# A nanobody against a Pyramidobacter head-tail adaptor protein

The target, a Pyramidobacter head-tail adaptor protein or possibly one domain of it: MNPGKLNRKVAIEFPRAENDGMGGRSVAWIPLCSVWACFEKPAATTEIQQGGVVSAVTYPVTIRYRADVKPGCRLIYAGRTYRILDVWDIGMELTRMNCEEVKRNAP

The starting nanobody: QVQLVESGGGLVQVGGSLRLSCVVSGSDFRYAYIGWYRQAPGKRREMVADIITEAFTFYAGSVKGRFTISRDNAKKTSYLQMNNVKPEDTGVYYCRLERDGEYWGQGTQVTVSS

Co-folded model of the target and the binder:
Amino acid sequence: MNPGKLNRKVAIEFPRAENDGMGGRSVAWIPLCSVWACFEKPAATTEIQQGGVVSAVTYPVTIRYRADVKPGCRLIYAGRTYRILDVWDIGMELTRMNCEEVKRNAP
Amino acid sequence: QVQLVESGGGLVQVGGSLRLSCVVSGSDFRYAYIGWYRQAPGKRREMVADIITEAFTFYAGSVKGRFTISRDNAKKTSYLQMNNVKPEDTGVYYCRLERDGEYWGQGTQVTVSS
Repeated sequence: MNPGKLNRKVAIEFPRAENDGMGGRSVAWIPLCSVWACFEKPAATTEIQQGGVVSAVTYPVTIRYRADVKPGCRLIYAGRTYRILDVWDIGMELTRMNCEEVKRNAP
Repeated sequence: QVQLVESGGGLVQVGGSLRLSCVVSGSDFRYAYIGWYRQAPGKRREMVADIITEAFTFYAGSVKGRFTISRDNAKKTSYLQMNNVKPEDTGVYYCRLERDGEYWGQGTQVTVSS
């Protein structure tokens, strides 16, 4: 891995859902780490649904190996929030993840 | 349009088991938050279980250890396995999907009898 490609500092958080004491649910995002990352070329997925087109953009993101990043965490970079969809390692040296940007009005 | 259909409710004896299903259509199910909620007569709707991924599942204290939430992304289905049911588990169980919006099913009745 070329260390110079890990050039974007990101924050990763994990979710904790809690009963709010009123019968509802709240989600808190707990800091996990702040690490250097490489964002790879994004990919678009397009689906046709009831005559409309639905597309999604995913970003492959690479960091140094960590065992504690799981699908369901989120990644924050430059004021943008990304869902971490899939996570796998590469030879115990790198952790790679597929990420999807969370739209502005999503919780 | 997003639709959620719950099934599997019914009458179950105290200490018994029941499995609820929630089938989702019209949404990208794979990474949506899926939750199960219940409402007993005269009470507010309350969270029972929530699943983001297999790594992140959450339960109300009253059901922890007895209920298990799961999901099958290929079938766009969430399951709520209810074991060792108690009278206080009686109520209408609702499936909730959250991704870029919030969607609810119409509910399935669970009645626990002695």

Numbering is sequential along each chain, not by an antibody scheme. The binder's CDR2 covers target Phe14, Pro15 and Lys70 through Cys73, while CDR1 and CDR3 approach target Arg83 and Leu85. Target Arg25 lies among framework and CDR side chains.

All structures and effects on binding here are computed, not measured. Each variant mutates the reference, the best binder so far, and is compared with it.

## CDR1 and CDR3 near target Arg25 and Arg83

Problem 1. Binder Tyr33 grazes target Arg25 and Trp29, and binder Asp100 forms a salt bridge with target Arg83. What do Tyr33Leu and Asp100Glu do?

Solution. Predicted affinity rises, and this variant becomes the reference. The pose shifts, settling Leu33 against target Ala17, Arg25, Ser26 and Val27, while binder Glu100 finds no lasting partner. Binder Arg30 gains a salt bridge to target Glu100. Leucine's nonpolar fit may explain the gain, though neither mutation is isolated.

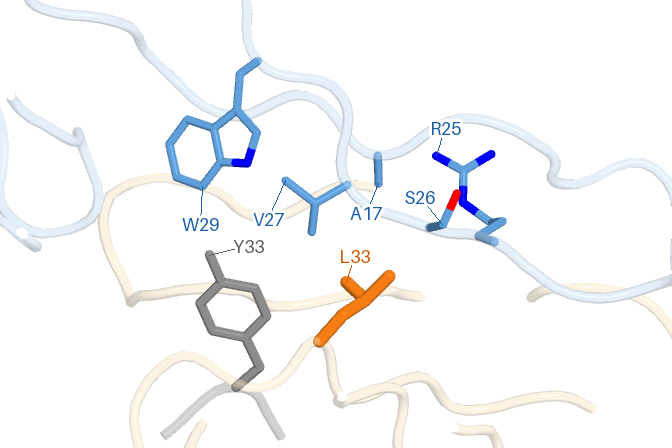
Tyr33Leu near target Ala17, Arg25, Ser26, Val27 and Trp29, with the old side chain gray, the new orange and target residues blue. Only one of the repeated predictions is pictured each time, with dashes for its possible hydrogen bonds; the text goes by what most predictions agree on, which may be fewer bonds.

Problem 2. Binder Arg96 now pairs with target Asp20, lies against Gly24 and Arg25, and hydrogen-bonds to the Arg25 backbone. Binder Arg99 sits near the like-charged target Arg83. How do Arg96Tyr and Arg99Asn fare?

Solution. Predicted affinity falls sharply. Tyr96 keeps the packing and hydrogen bond but not the salt bridge, and Asn99 makes no stable contact. Losing the charge pair probably outweighs any relief from repulsion.

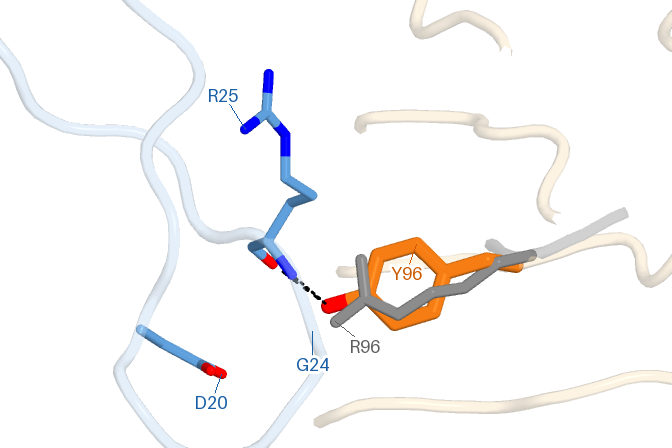
Arg96Tyr beside target Asp20, Gly24 and Arg25.

Problem 3. Binder Asp28 has no regular partner, while Arg96 holds target Asp20, Gly24 and Arg25. What follows from Asp28Ser and Arg96Gln?

Solution. This is a much poorer predicted binder. In a shifted pose, Ser28 brushes target Gln49 and Gln96 only skims Arg25. Shorter, neutral glutamine apparently cannot replace arginine's grip.

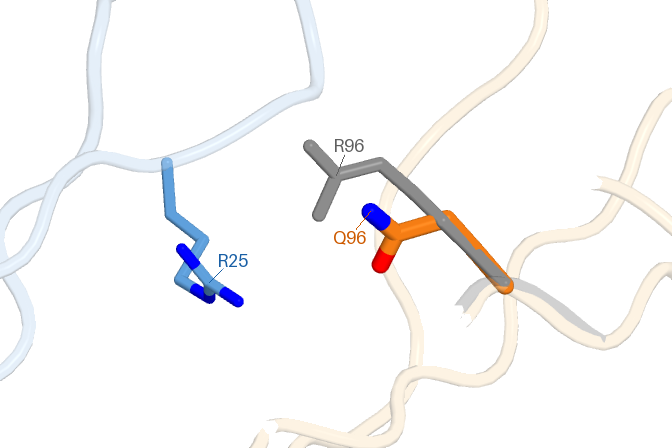
Arg96Gln near target Arg25, with the old binder laid onto the new pose.

Problem 4. Binder Phe56 rests on target Phe14, Pro15, Lys70, Gly72 and Cys73, and Arg96 pairs with target Asp20. What about Phe56Met with Arg96Trp?

Solution. The pair is computed to be highly unfavorable, and no reliable pose emerges. Losing either the flat ring or the charge could be responsible.

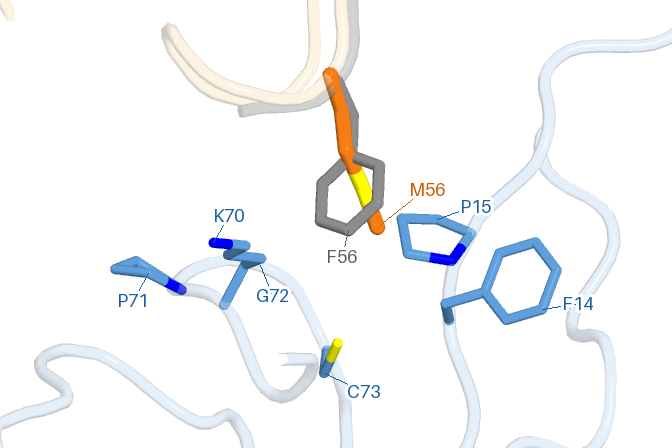
Phe56Met laid onto the earlier pose, near target Phe14, Pro15 and Lys70 through Cys73.

Problem 5. Binder Leu33 contacts target Ala17 and Arg25 through Val27, and Arg99 neighbors target Arg83. What do Leu33Asn and Arg99Tyr bring?

Solution. They are expected to reduce affinity. Tyr99 lies against target Arg83 and hydrogen-bonds to target Glu100, but the pose shifts and Asn33 retains only Arg25. A polar amide likely suits this largely nonpolar spot less than leucine does.

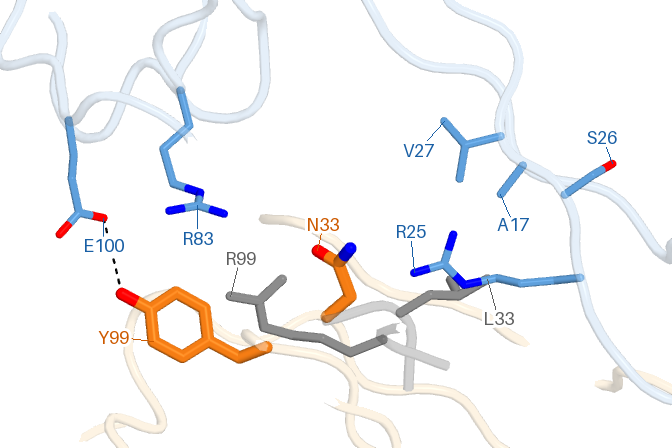
Leu33Asn and Arg99Tyr with target Ala17, Arg25 through Val27, Arg83 and Glu100.

## The surface around target Ala17 and Arg25

Problem 6. Binder Phe58 lies against target Arg16 and Ala17, and Arg99 remains near target Arg83. What happens with Phe58Asp and Arg99Tyr?

Solution. This better predicted binder becomes the reference. Asp58 forms a salt bridge with target Arg25, joining binder Asp50, while Tyr99 just brushes target Arg83. The added charge pair and the removed repulsion may both help.

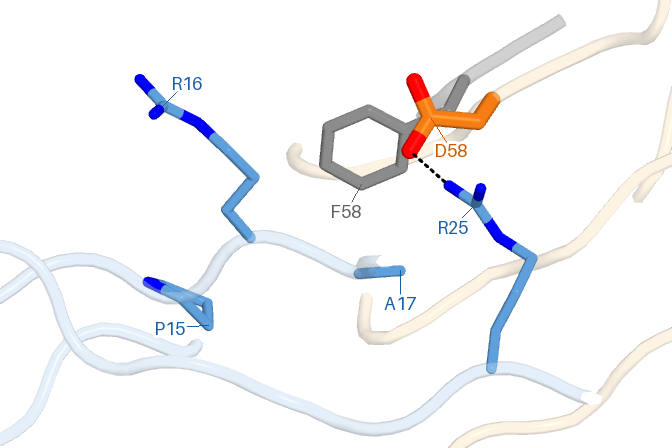
Phe58Asp beside target Pro15, Arg16, Ala17 and Arg25.

Problem 7. Binder Leu33 spans target Ala17 to Val27, and Tyr99 grazes target Arg83. How do Leu33Val and Tyr99Arg compare?

Solution. Predicted affinity falls steeply. Val33 only skims target Val27, Arg99 again faces a like charge, and binder Arg96 loses its bridge to target Asp20. Valine seems too short, although the restored repulsion may contribute.

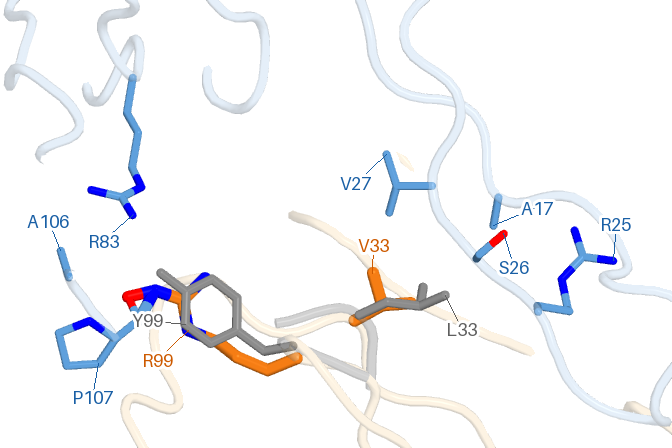
Leu33Val and Tyr99Arg with target Ala17, Arg25 through Val27 and Arg83.

Problem 8. Binder Asp50 lies against target Arg25 and pairs with its charge, while Phe56 covers the target's Phe14 patch. What results from Asp50Ser and Phe56Tyr?

Solution. A large loss of affinity is expected. Tyr56 keeps the ring's contacts, whereas Ser50 makes only glancing contact with target Ala17 and Arg25. The missing salt bridge is the likelier cause, though the added hydroxyl could also cost something.

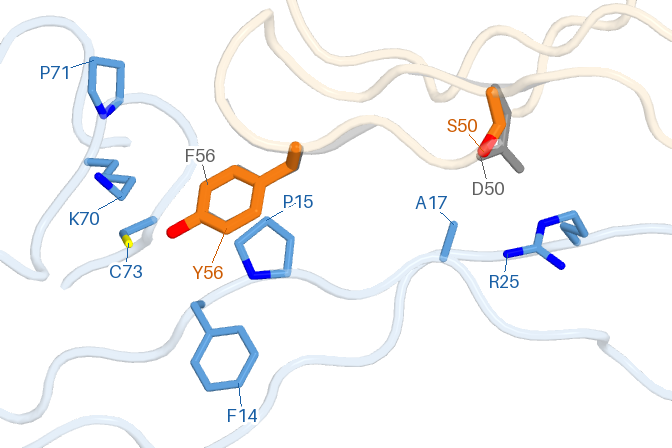
Phe56Tyr and Asp50Ser with target Phe14, Pro15, Ala17, Arg25 and Lys70.

Problem 9. Binder Leu33 sits against target Ala17 and Arg25 through Val27, and Glu102 lies near the like-charged target Asp20. What do Leu33Tyr and Glu102Val do?

Solution. The variant is a far poorer predicted binder, with no dependable pose. Tyrosine made little contact here in the starting design, so it may fit badly, but valine's share is unknown.

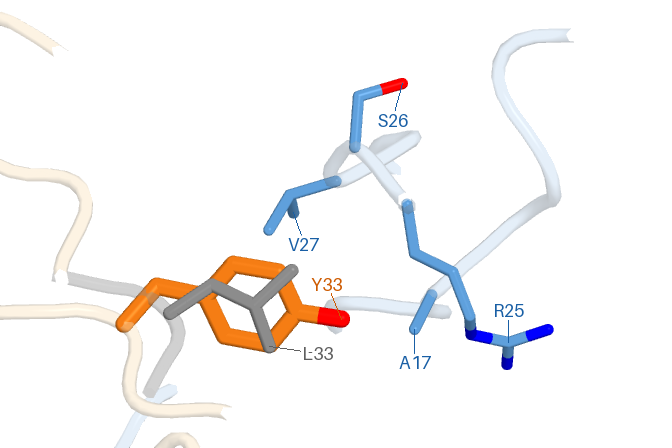
Leu33Tyr near target Ala17, Arg25, Ser26 and Val27.

Problem 10. Binder Leu33 and Asp50 both touch target Arg25. What is the effect of Leu33Ser and Asp50His?

Solution. It is computed to be strongly unfavorable, leaving the pose uncertain. Removing nonpolar bulk and negative charge together plausibly strips Arg25 of support.

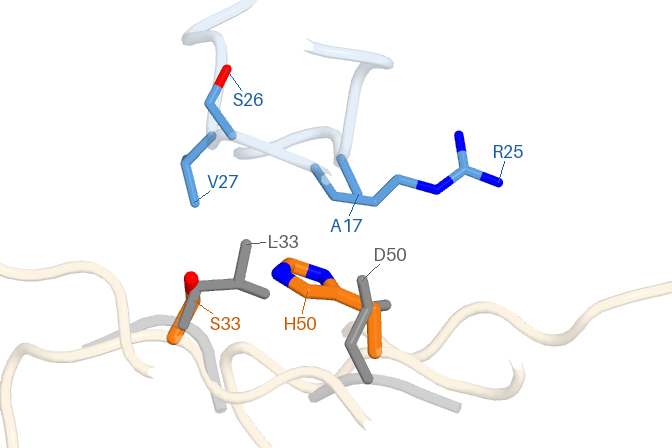
Leu33Ser and Asp50His near target Ala17 and Arg25 through Val27.

## The target's Arg83 edge and neighboring patches

Problem 11. Binder Tyr31 lies against target Arg83 and hydrogen-bonds to target Glu100, while Tyr99 grazes Arg83. What do Tyr31Phe and Tyr99Phe change?

Solution. Predicted affinity is about the same, and the reference stays. Phe31 contacts target Arg83 and Leu85, and Phe99 still brushes Arg83. Both hydroxyls appear dispensable, perhaps because added packing offsets the lost hydrogen bond.

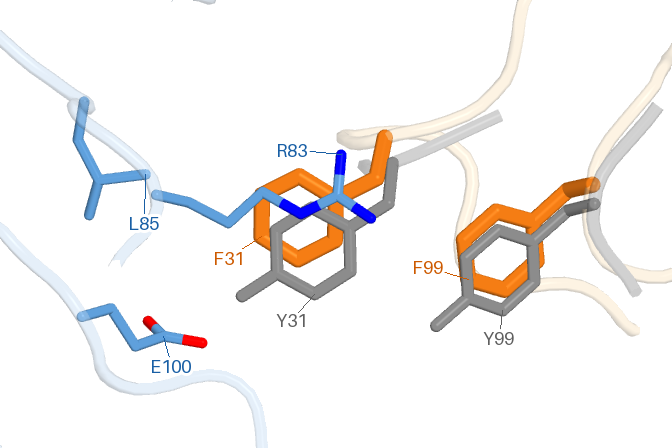
Tyr31Phe and Tyr99Phe with target Arg83, Leu85 and Glu100.

Problem 12. Binder Phe56 covers the target's Phe14 patch, and Tyr99 lightly touches target Arg83. How do Phe56Ile and Tyr99Glu fare?

Solution. Predicted affinity drops far, and the complex cannot be modelled reliably. Glutamate might have complemented Arg83, so suspicion falls on branched isoleucine replacing a flat ring.

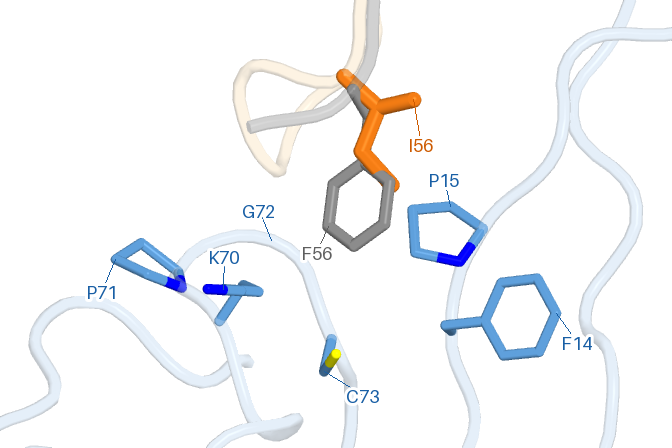
Phe56Ile laid onto the earlier pose, near target Phe14, Pro15 and Lys70 through Cys73.

Problem 13. Binder Arg30 pairs with target Glu100, and Tyr31 touches target Arg83 and Glu100. What about Arg30Leu with Tyr31Phe?

Solution. Little change in affinity is expected, so the reference remains. Leu30 grazes target Leu85, Phe31 meets Gly72, Arg83 and Leu85, and binder Asp28 gains a salt bridge to Arg83. These contacts may compensate for the lost links to target Glu100.

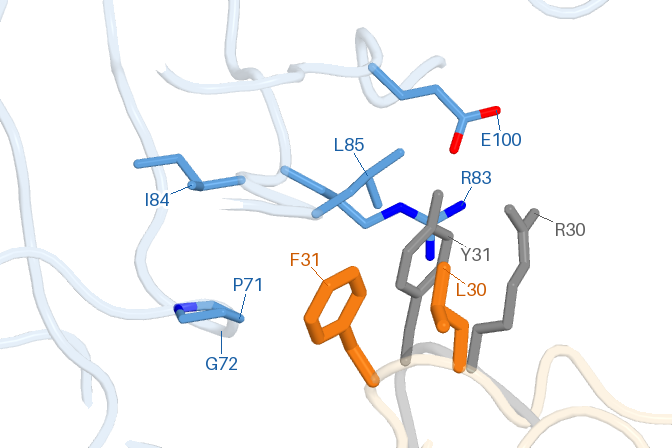
Tyr31Phe and Arg30Leu with target Gly72, Arg83, Leu85 and Glu100.

Problem 14. Binder Tyr31 rests on target Arg83, and Leu33 on target Ala17 and Arg25 through Val27. What follows from Tyr31Ser and Leu33Arg?

Solution. This is a much poorer predicted binder, lacking a trustworthy pose. Serine gives up ring packing and arginine would crowd a positive charge against target Arg25; either could matter.

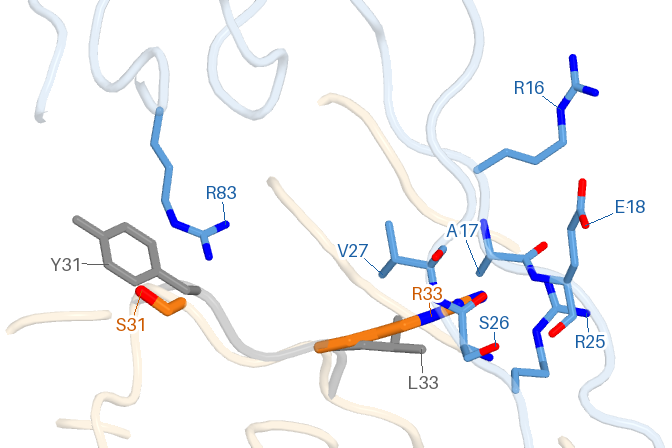
Leu33Arg and Tyr31Ser laid onto the earlier pose, near target Ala17, Arg25, Val27 and Arg83.

## CDR2 and its flanks, around target Pro15 and Pro71

Problem 15. Binder Ile52 contacts target Pro15 and Val27, and Ala55 touches target Lys70. What do Ile52Asn and Ala55Gly do?

Solution. They are expected to reduce affinity greatly, and no pose is well defined. Both remove nonpolar surface, and glycine may also loosen the loop.

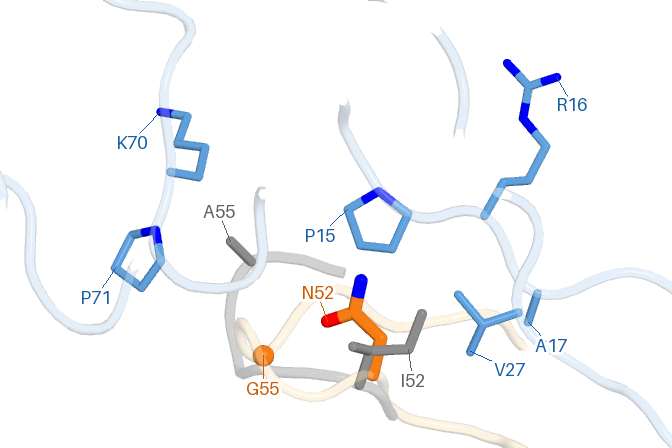
Ile52Asn and Ala55Gly laid onto the earlier pose, near target Pro15, Val27 and Lys70.

Problem 16. Binder Asp50 pairs with target Arg25, and Phe56 covers the target's Phe14 patch. How do Asp50Glu and Phe56His compare?

Solution. Predicted affinity falls markedly, with the binder's placement unresolved. Glutamate keeps the charge but may overreach, while histidine offers a smaller, more polar ring.

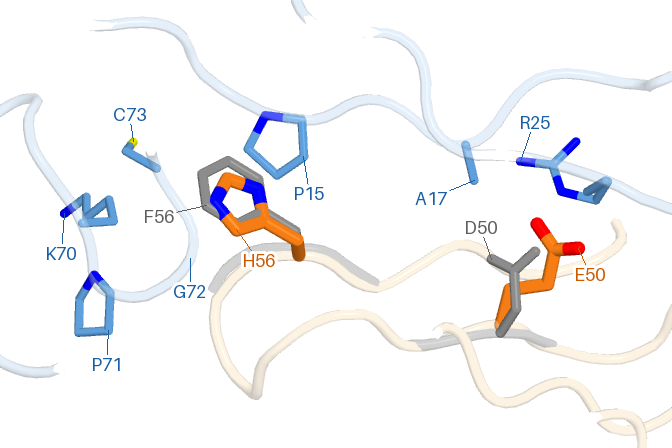
Phe56His and Asp50Glu laid onto the earlier pose, near target Pro15, Arg25 and Lys70 through Cys73.

Problem 17. Binder Tyr31 touches target Arg83 and Glu100, while Thr53 rests on target Pro71 and hydrogen-bonds to its backbone. What do Tyr31Trp and Thr53Tyr bring?

Solution. The pair is computed to be unfavorable. Trp31 contacts target Gly72, Arg83 and Leu85. Tyr53 meets Pro71, Gly72 and Leu85, hydrogen-bonding to the Leu85 backbone instead, and binder Ala55 leaves target Lys70. The contacts alone do not explain the decline.

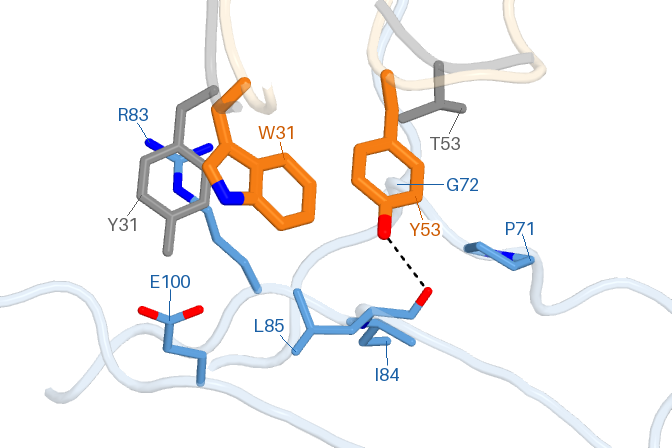
Tyr31Trp and Thr53Tyr with target Pro71, Gly72, Arg83, Leu85 and Glu100.

Problem 18. Binder Tyr31 lies against target Arg83, and Arg96 grips target Asp20, Gly24 and Arg25. What results from Tyr31Arg and Arg96Lys?

Solution. The result is a far poorer predicted binder without a credible pose. Arg31 may repel target Arg83, and lysine keeps the charge at 96 but lacks arginine's broad hydrogen-bonding tip.

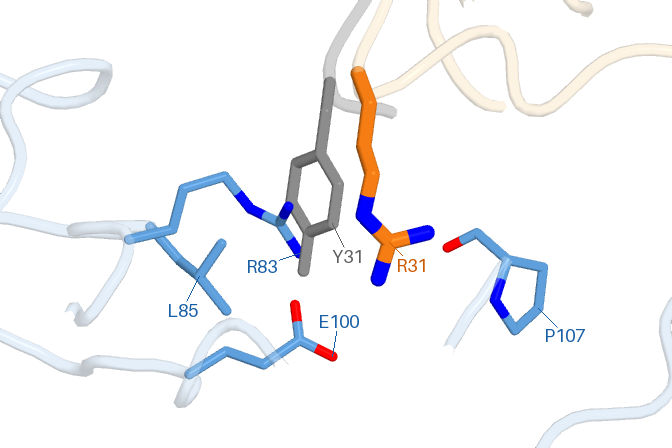
Tyr31Arg near target Arg83, Leu85 and Glu100.

Problem 19. Binder Asp50 bridges to target Arg25, and Phe56 rests on the target's Phe14 patch. What happens with Asp50Glu and Phe56Ile?

Solution. Predicted affinity again falls sharply, and the pose is unreliable. Each mutation has appeared in another unfavorable pair, so a longer acid and a missing ring both remain plausible causes.

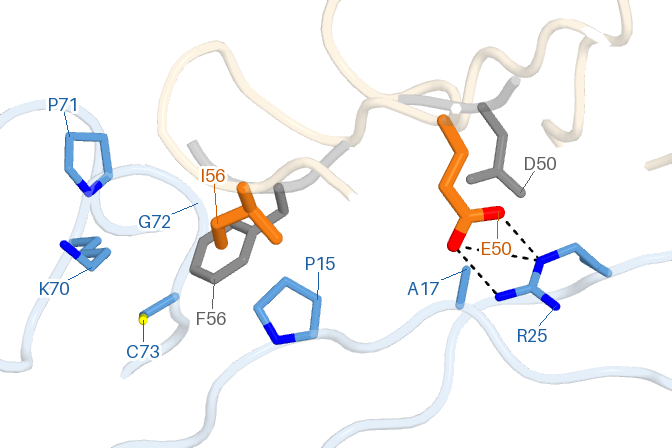
Phe56Ile and Asp50Glu near target Pro15, Arg25 and Lys70 through Cys73.

## What the target wants

The best design is variant 6, carrying Tyr33Leu, Phe58Asp, Arg99Tyr and Asp100Glu. It is a far better predicted binder than the start, with a confidently modelled interface.

Its sequence: QVQLVESGGGLVQVGGSLRLSCVVSGSDFRYALIGWYRQAPGKRREMVADIITEAFTDYAGSVKGRFTISRDNAKKTSYLQMNNVKPEDTGVYYCRLEYEGEYWGQGTQVTVSS

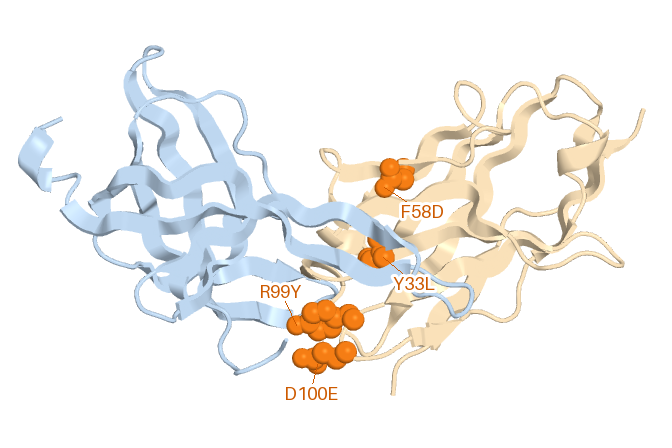
The final complex, with the target pale blue, the binder pale orange and side chains that differ from the start as orange spheres.

Because mutations come in pairs, single-position lessons are inferences. The predictions favor surrounding target Arg25 with short acids at binder positions 50 and 58, leucine at 33, and arginine at 96, which also reaches target Asp20. They favor nonpolar packing from CDR2: Ile52 on target Pro15 and Val27, and Phe56 on the Phe14 patch, with small Thr53 and Ala55 alongside.

The target's Arg83 edge appears more forgiving, accepting tyrosine or phenylalanine at binder positions 31 and 99, and arginine or leucine at 30. The predictions argue against positive charge facing target Arg25 or Arg83, smaller or polar replacements for binder Leu33 and Ile52, and even conservative changes to binder Asp50, Phe56 or Arg96.